Designing a nanobody against a Clostridium DUF5643 protein

The target was a DUF5643 domain-containing protein from Clostridium, and the sequence used may be a single domain of it. Its binding site spread across several strands and their neighbouring loops, mixing charged, polar and hydrophobic side chains.

The target sequence: MLKIDTKEIKLNNSFTLENGEKIILEKYTSNALGQNIFCRVENYNKNESYDIALRGTDDLGNKVGFFMKRSSKDSMVLRYSNIDRNLDENAKELILTPYAVKFPEQGGKLSNDFEQVGEEFKISLE

The starting binder, a nanobody of 113 residues: QVQLQESGGGLVQPGGSLRLSCAASGTIFGRIETGWYRQAPGKERELVASITSGGIIEYAESVEGRFTISRDNVKNTLYLQMNSLKPEDTAMYYCRDWFSSSWGQGTQVTVSS

The predicted pose of the binder on its target:
């Protein structure tokens, strides 16, 4: 009654950033507020921070992407990005590649210079 | 191709107000999820507020009740109204377009007596 109906799927994918941080995908969620991937962070490096994206397609050929919405020393939330449409509800698999770019310490404009930081992996949505 | 320009920062006393603006070109705020982030010296960048294309809004707990995100789809501009400002709100504030992963250069907010 007080909860939004949420689909949850356990994950076990990971990748390691150049600064030694390991990002471990633990859970995919989908509900009326959107789609998120919750991650655990190992080997946190407070001296270097990165923006992170997962980019790829679903099994229907649609482009998909997840972008870092929140991060802390031990956790991270990657959120599905929208343009006029939600993730296709009939998608059964995501095929994703991790990308990253280093954050500047001070304010400044980031270009879209994300670099691949891990191998392609698949997430089953069923 | 996406360009974001923040403005409206400045020096303000505790309890004061500021309104930040983010003008965009190369993207359409009404069709994407966007938001405001801030970064204080020595701290990680944190989400302040976000708004989906459908109008669903989320705030960080530290600013809820004091800050209001909004957008003007005619002017293609994102806003952050900041009231009851505190010294801990001092930070560089950035708008972000999650679809293109674009960041602006930021606008400084300093809350000091």
């Amino acid at each position: 009654m007080l909860k939004i109906d949420t689909k949850e799927i356990k994950l076990n994918n990971s990748f390691t950033l150049e600064n030694g941080e390991k990002i471990i995908l633990e859970k995919y969620t989908s509900n009326a507020l959107g789609q998120n991937i919750f991650c655990r962070v190992e080997n946190y490096n407070k001296n270097e921070s990165y923006d992170i994206a997962l980019r790829g397609t679903d099994d229907l050929g649609n482009k998909v992407g997840f972008f870092m919405k929140r991060s802390s020393k031990d956790s991270m939330v990657l959120r599905y990005s929208n343009i006029d449409r939600n993730l296709d509800e009939n998608a059964k698999e995501l095929i994703l590649t991790p990308y990253a770019v280093k954050f500047p310490e001070q304010g400044g404009k980031l270009s879209n210079d994300f670099e691949q930081v891990g191998e392609e992996f698949k997430i089953s949505l069923e | 191709q996406v360009q974001l320009q923040e403005s409206g920062g400045g020096l303000v006393q505790p309890g004061g107000s500021l309104r930040l603006s983010c003008a965009a070109s190369g993207t359409i705020f009404g069709r994407i999820e966007t938001g405001w982030y801030r970064q204080a010296p020595g701290k990680e960048r944190e989400l302040v507020a976000s708004i989906t294309s459908g109008g669903i809004i989320e705030y960080a707990e530290s600013v809820e009740g004091r800050f209001t995100i909004s957008r003007d789809n005619v002017k293609n501009t994102l806003y952050l109204q900041m009231n009851s400002l505190k010294p801990e709100d001092t930070a560089m504030y950035y708008c972000r377009d999650w679809f293109s992963s674009s960041w602006g250069q930021g606008t400084q907010v300093t809350v000091s007596s």

Residues are numbered sequentially along each chain, not by an antibody convention. All structures and binding effects here were model predictions, and experiments might show something different. Each step made substitutions in the binder's parent sequence, the best design up to that point, and was compared with it.

The first step changed E to Q at position 33, in CDR1, and I to L at position 56, in CDR2. E33 had formed salt bridges with target K69 and R79, while I56 lay against target L33. Scoring the pair suggested much poorer binding. The variant could not be placed reliably on the target. Glutamine has glutamate's shape without its charge, so lost salt bridges were a plausible cause, though the substitutions were not separated.

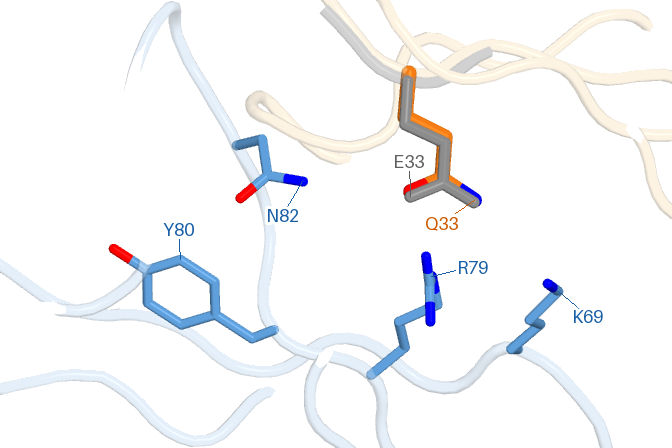
E to Q at position 33, laid onto the parent's pose near target K69 and R79, with the old side chain gray, the new one orange and target residues blue. Only one of the repeated predictions is pictured each time, with dashes for its possible hydrogen bonds; only those that persist from model to model count as bonds in the text.

The next step combined R to Y at position 31, in CDR1, with S to N at position 50, in CDR2. R31 had a salt bridge to target D84, and S50 a hydrogen bond to target K69. With these substitutions, predicted binding came out far weaker than the parent's. No dependable pose emerged. Tyrosine cannot supply arginine's charge, and asparagine is bulkier than serine, so either could have contributed.

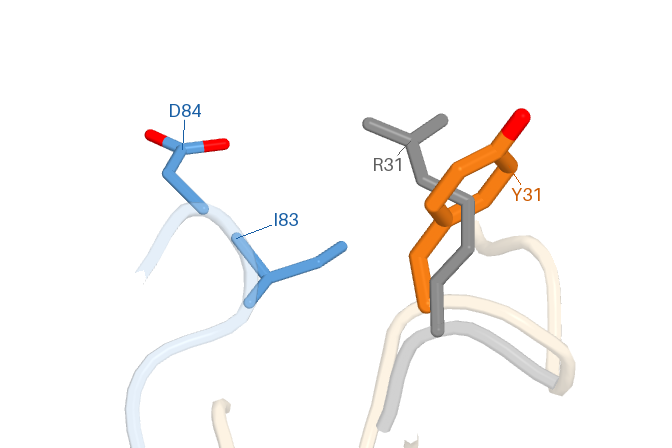
R to Y at position 31, with target I83 and D84.

Then came S to T at position 50 and I to K at position 56, replacing the contacts with target K69 and L33, respectively. This binder was predicted to hold the target much more loosely. Its placement was again uncertain. Lysine is a poor partner for leucine, and threonine's extra methyl may have crowded its surroundings.

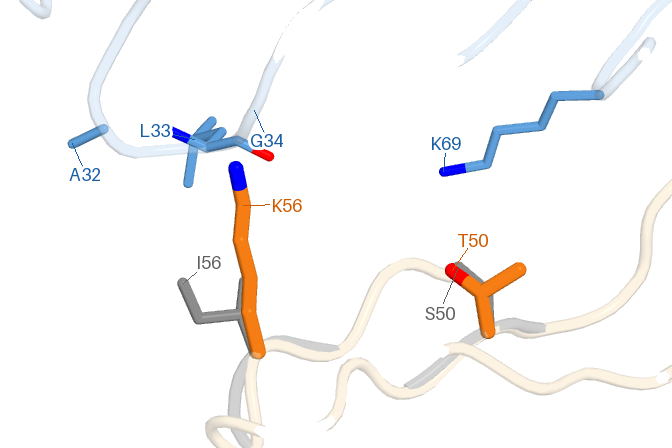
S to T at position 50 and I to K at position 56, laid onto the parent's pose near target L33 and K69.

Another step paired E to Y at position 33 with S to I at position 100, in CDR3. E33 had bridged target K69 and R79, whereas S100 had no lasting contact. On this prediction, the pair would make binding far weaker. There was no trustworthy complex to inspect, but removing an acid from between two basic residues seemed the likelier problem.

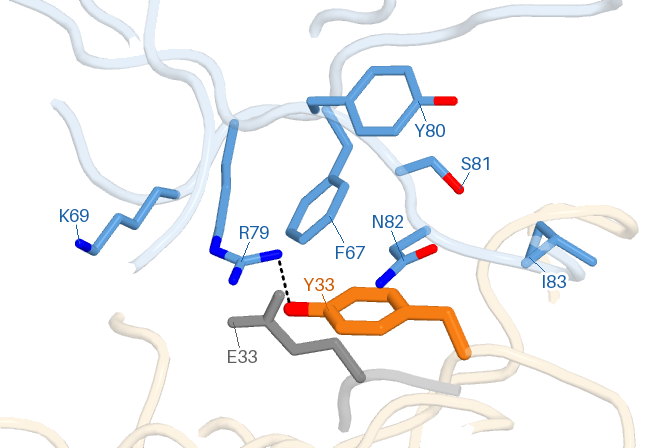
E to Y at position 33, with target residues including K69 and R79.

E to T at position 33 was then tried with F to L at position 99, in CDR3, where the ring had rested on target I83. Our model estimated that this greatly diminished binding. It settled on no convincing pose. Threonine is neutral and shorter than glutamate, and leucine lacks a flat ring, so both contacts may have suffered.

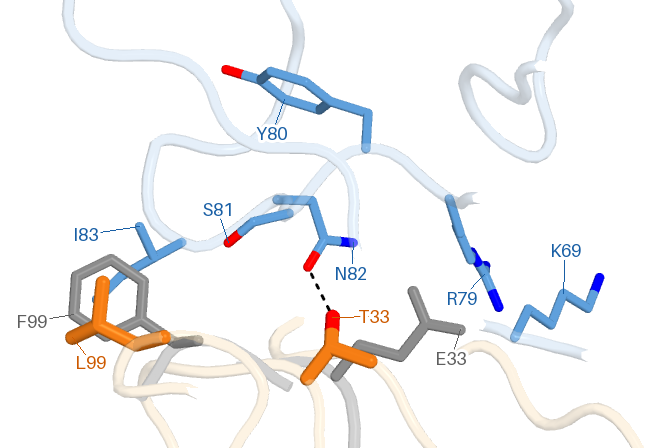
E to T at position 33 and F to L at position 99, with target residues including K69, R79 and I83.

Staying in CDR3, the next step made W to F at position 98 and S to N at position 102. W98 had lain against target F67 and K69, while S102 had no regular partner. Scoring this variant suggested much better binding. F98 kept the contact with F67, and N102 now touched target N112 and formed a hydrogen bond with it. The smaller ring may have fitted more easily, and the longer amide may have added an anchor, but their shares were unknown. This became the parent sequence.

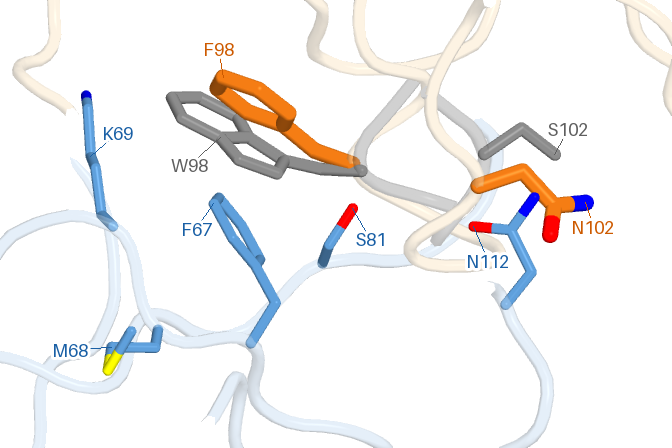
W to F at position 98 and S to N at position 102, with target residues including F67, K69 and N112.

Next were E to R at position 33 and T to R at position 52, in CDR2. E33 had paired with target K69 and R79, and T52 had only grazed R79. With both arginines, computed binding came out far weaker. No reliable pose was found. Two new positive charges facing a basic patch probably replaced attraction with repulsion.

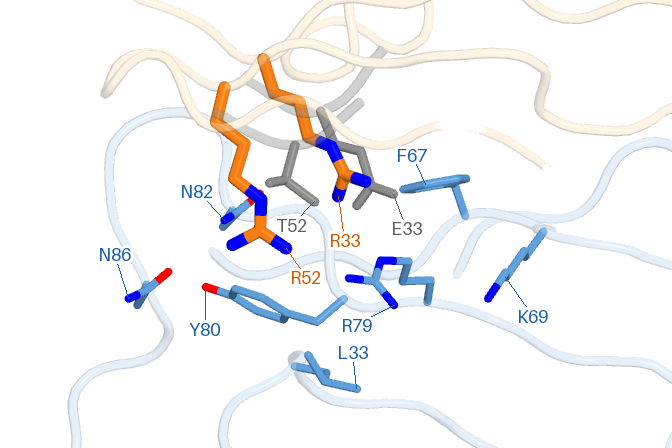
E to R at position 33 and T to R at position 52, with target residues including K69 and R79.

The following step made F to G at position 99 and S to L at position 101. In this parent, F99 lay against target N82 and I83, and S101 against target F114. The variant was predicted to bind more loosely. L101 reached target F67 as well as F114, but G99 only brushed target S81 and I83. Binder R31 also lost its close fit against target I83 and D84 and its backbone hydrogen bond to D84. Removing the ring may have unsettled both loops, although the leucine could also have played a part.

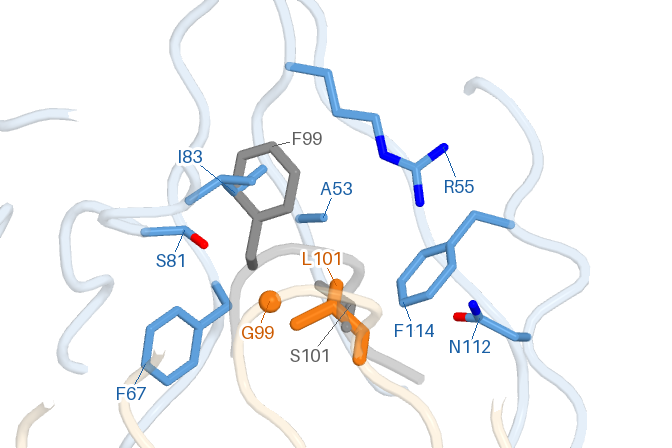
F to G at position 99 and S to L at position 101, with target residues including F67, I83 and F114.

The same two positions, with the same starting contacts, then received F to Y at position 99 and S to A at position 101. On this prediction, binding would be stronger. Y99 still met target N82 and I83, and A101 still met target F114, so the contacts did not explain the gain. Tyrosine may have suited a partly polar surface, or alanine a hydrophobic neighbour. Both were carried forward.

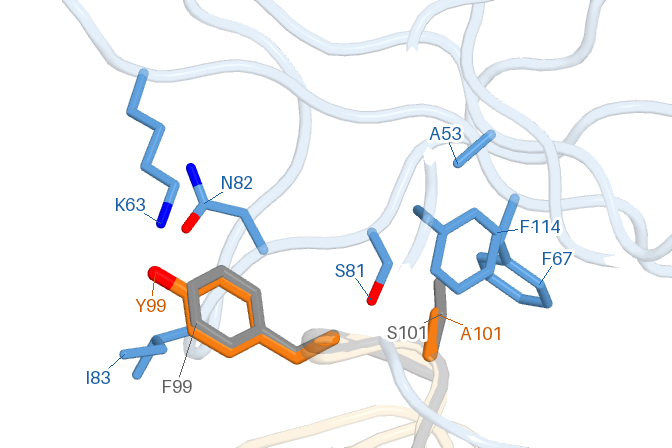
F to Y at position 99 and S to A at position 101, with target residues including N82, I83 and F114.

A single substitution followed, I to P at position 28, a CDR1 residue with no persistent target contact. Our model estimated that it boosted binding. Proline made no such contact either. Because it restricts the backbone, it may have steadied the loop carrying binder R31 and E33, though that was only an inference. P28 joined the parent sequence.

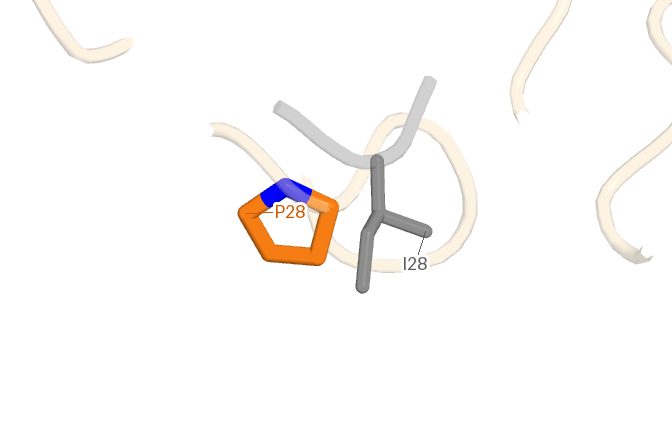
I to P at position 28, with no target residue close enough to draw.

Then came G to S at position 30, in CDR1, and S to T at position 100. G30 had stayed clear of the target, and S100 had just skimmed target R55. Scoring them suggested essentially unchanged binding. The new residues were similarly peripheral, which probably explained the result, although binder T27 gained a contact with target I83. The parent was kept.

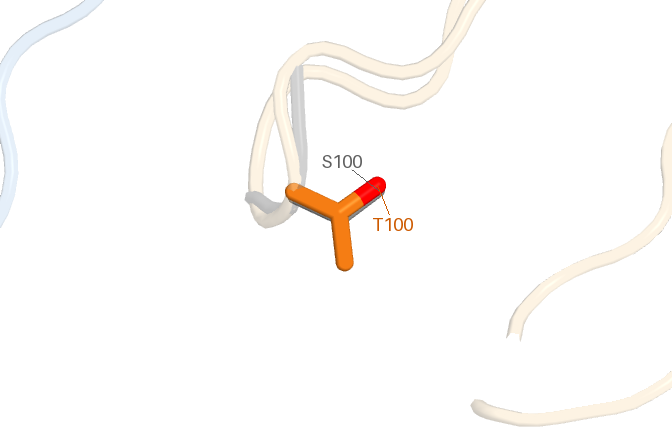
S to T at position 100, with no target residue close enough to draw.

G to S at position 30 was also combined with I to T at position 57, in CDR2. Neither old residue had engaged the target consistently. With this pair, predicted binding came out about equal to the parent's. Neither new residue engaged it either, and the T27 contact with target I83 reappeared without evident benefit. Neither substitution was retained.

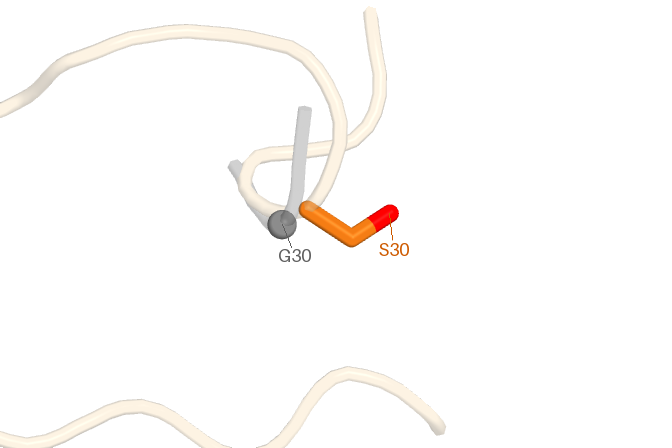
G to S at position 30, with no target residue close enough to draw.

The next step was S to D at position 50, where serine had hydrogen-bonded to target K69. This binder was predicted to hold the target more loosely. D50 did form a salt bridge with K69, and a few contacts appeared elsewhere, but binder Y94, F98 and N102 lost close contacts with target L110, F67 and N112, respectively. K69 already had two acidic partners, binder E33 and E58, so a third may have added little while shifting the fit.

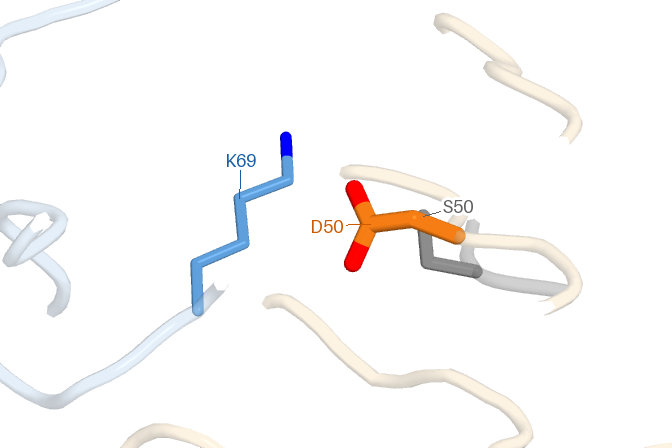
S to D at position 50, with target K69.

R to S at position 31 came next. The arginine had lain against target I83 and D84, holding D84 through both a salt bridge and a backbone hydrogen bond. On this prediction, the substitution would make binding weaker. Serine kept the backbone bond and made another hydrogen bond to D84, but the salt bridge and packing were gone. Arginine's charge and length both seemed useful here.

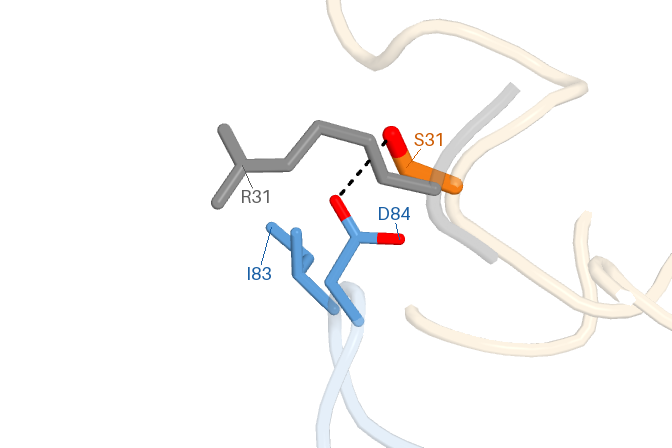
R to S at position 31, with target I83 and D84.

Another step made F to W at position 98 and Y to P at position 99. In this parent, F98 touched target F67 and K69, with its backbone hydrogen-bonded to target S81, while Y99 covered target N82 and I83. Our model estimated that the pair sharply diminished binding. No credible pose remained. Restoring tryptophan may have undone part of an earlier gain, but the starting design had accommodated it, which cast more suspicion on proline, with its lack of an aromatic ring and its constrained backbone.

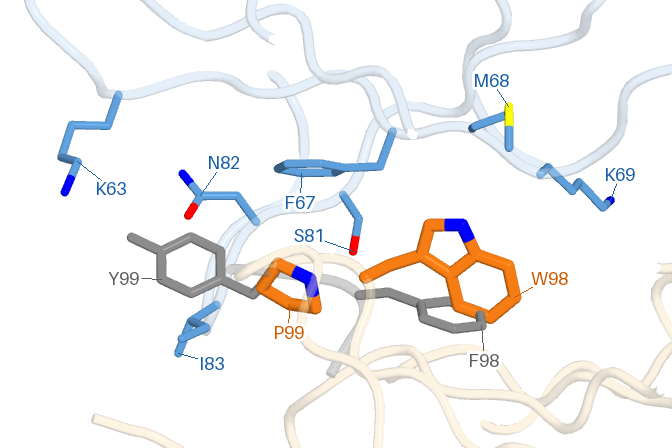
F to W at position 98 and Y to P at position 99, with target residues including F67, K69, N82 and I83.

Then came R to H at position 96, in CDR3. R96 had a salt bridge to target D51 and a hydrogen bond to the backbone of target M68. Scoring this substitution suggested much poorer binding. Histidine scarcely reached D51. Despite some new contacts elsewhere, binder Y94, F98 and W103 lost interactions with target L110, F67 and N112, respectively. Being shorter and mostly neutral, histidine probably could not replace an anchor that also positioned its neighbours.

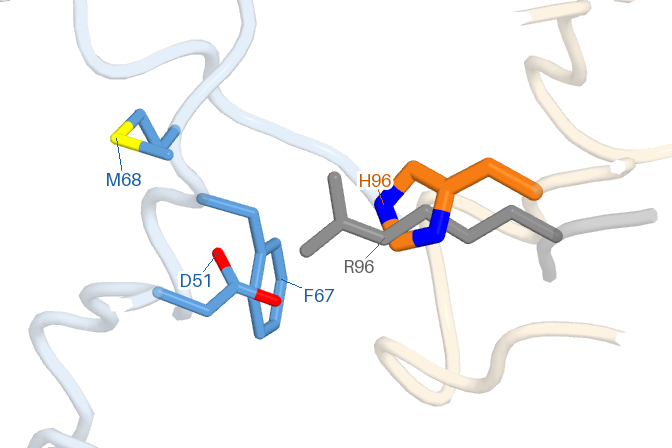
R to H at position 96, with target D51, F67 and M68.

E to Y at position 58, in CDR2, replaced a residue that had salt bridges to target K69 and R70. With this substitution, modelled binding came out weaker than the parent's. Tyrosine made only glancing contact with R70, apparently too little to make up for two charge pairs.

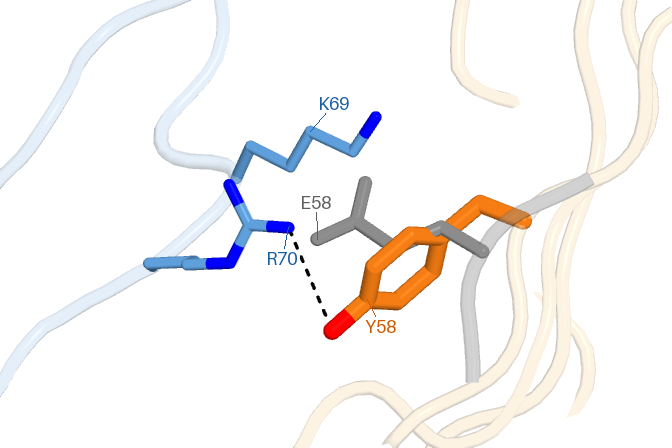
E to Y at position 58, with target K69 and R70.

That substitution, E to Y at position 58, was also tried with I to V at position 56, which in this parent only lightly touched target L33. The variant was predicted to bind far more loosely. Y58 now lay against target R70, still without salt bridges, and V56 lost touch with the target. The drop exceeded that for Y58 alone, suggesting that isoleucine mattered more than its faint contact implied, at least in this combination.

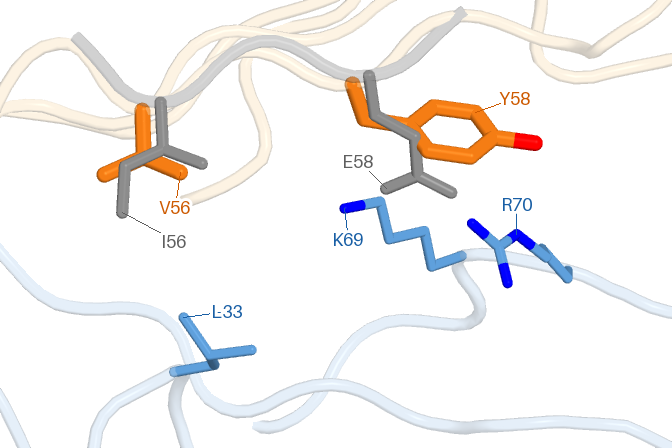
E to Y at position 58 and I to V at position 56, with target L33, K69 and R70.

The next step made Y to R at position 99, where the ring had rested on target N82 and I83. On this prediction, binding would be far weaker. R99 still touched I83 and made a backbone hydrogen bond to target S81, but it lost N82. Some framework contacts appeared, while binder R31 lost the same contacts it had lost in the glycine variant. This suggested that an aromatic ring at position 99 helped seat CDR1 as well.

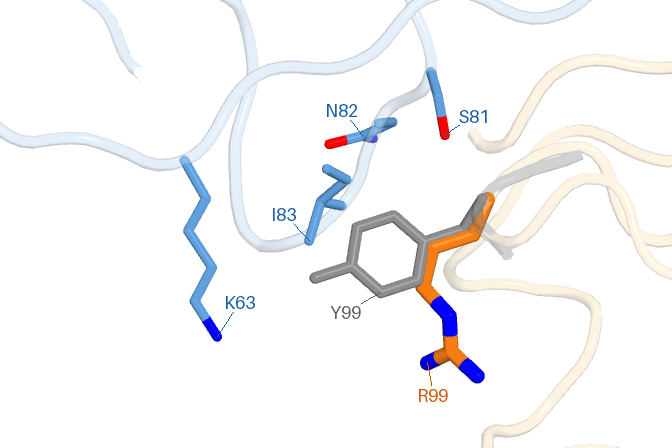
Y to R at position 99, with target K63, S81, N82 and I83.

The best design overall carried I to P at position 28, W to F at position 98, F to Y at position 99, S to A at position 101 and S to N at position 102. It was predicted to bind far better than the start, with a confidently modelled interface.

Its sequence: QVQLQESGGGLVQPGGSLRLSCAASGTPFGRIETGWYRQAPGKERELVASITSGGIIEYAESVEGRFTISRDNVKNTLYLQMNSLKPEDTAMYYCRDFYSANWGQGTQVTVSS

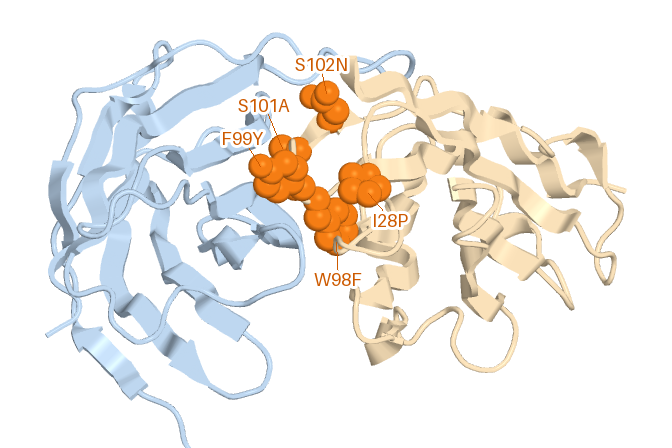
The final complex, with the target pale blue, the binder pale orange and the side chains that differ from the start shown as orange spheres.

So what did this target want from a binder? The predictions favored matched charges: acids at binder positions 33 and 58 facing target K69, R70 and R79, and long, basic arginines at 31 and 96 facing target D84 and D51. Every variant that gave up one of these fared worse, although position 33 was never changed alone. They also favored a small, neutral serine at 50 and keeping isoleucine at 56.

In CDR3, they favored phenylalanine at 98 against target F67, an aromatic ring at 99 over target N82 and I83, a small residue at 101 beside target F114, and asparagine at 102 near target N112, with the caution that these gains came in pairs. Proline at 28 appeared to help indirectly, and positions 30, 57 and 100 tolerated modest changes. Binder framework residues Y37, R45, L47, Y94 and W103 also contacted the target but went untested. The predictions argued against breaking the existing salt bridges, crowding target K69 with another acid, or giving up the aromatic ring at position 99.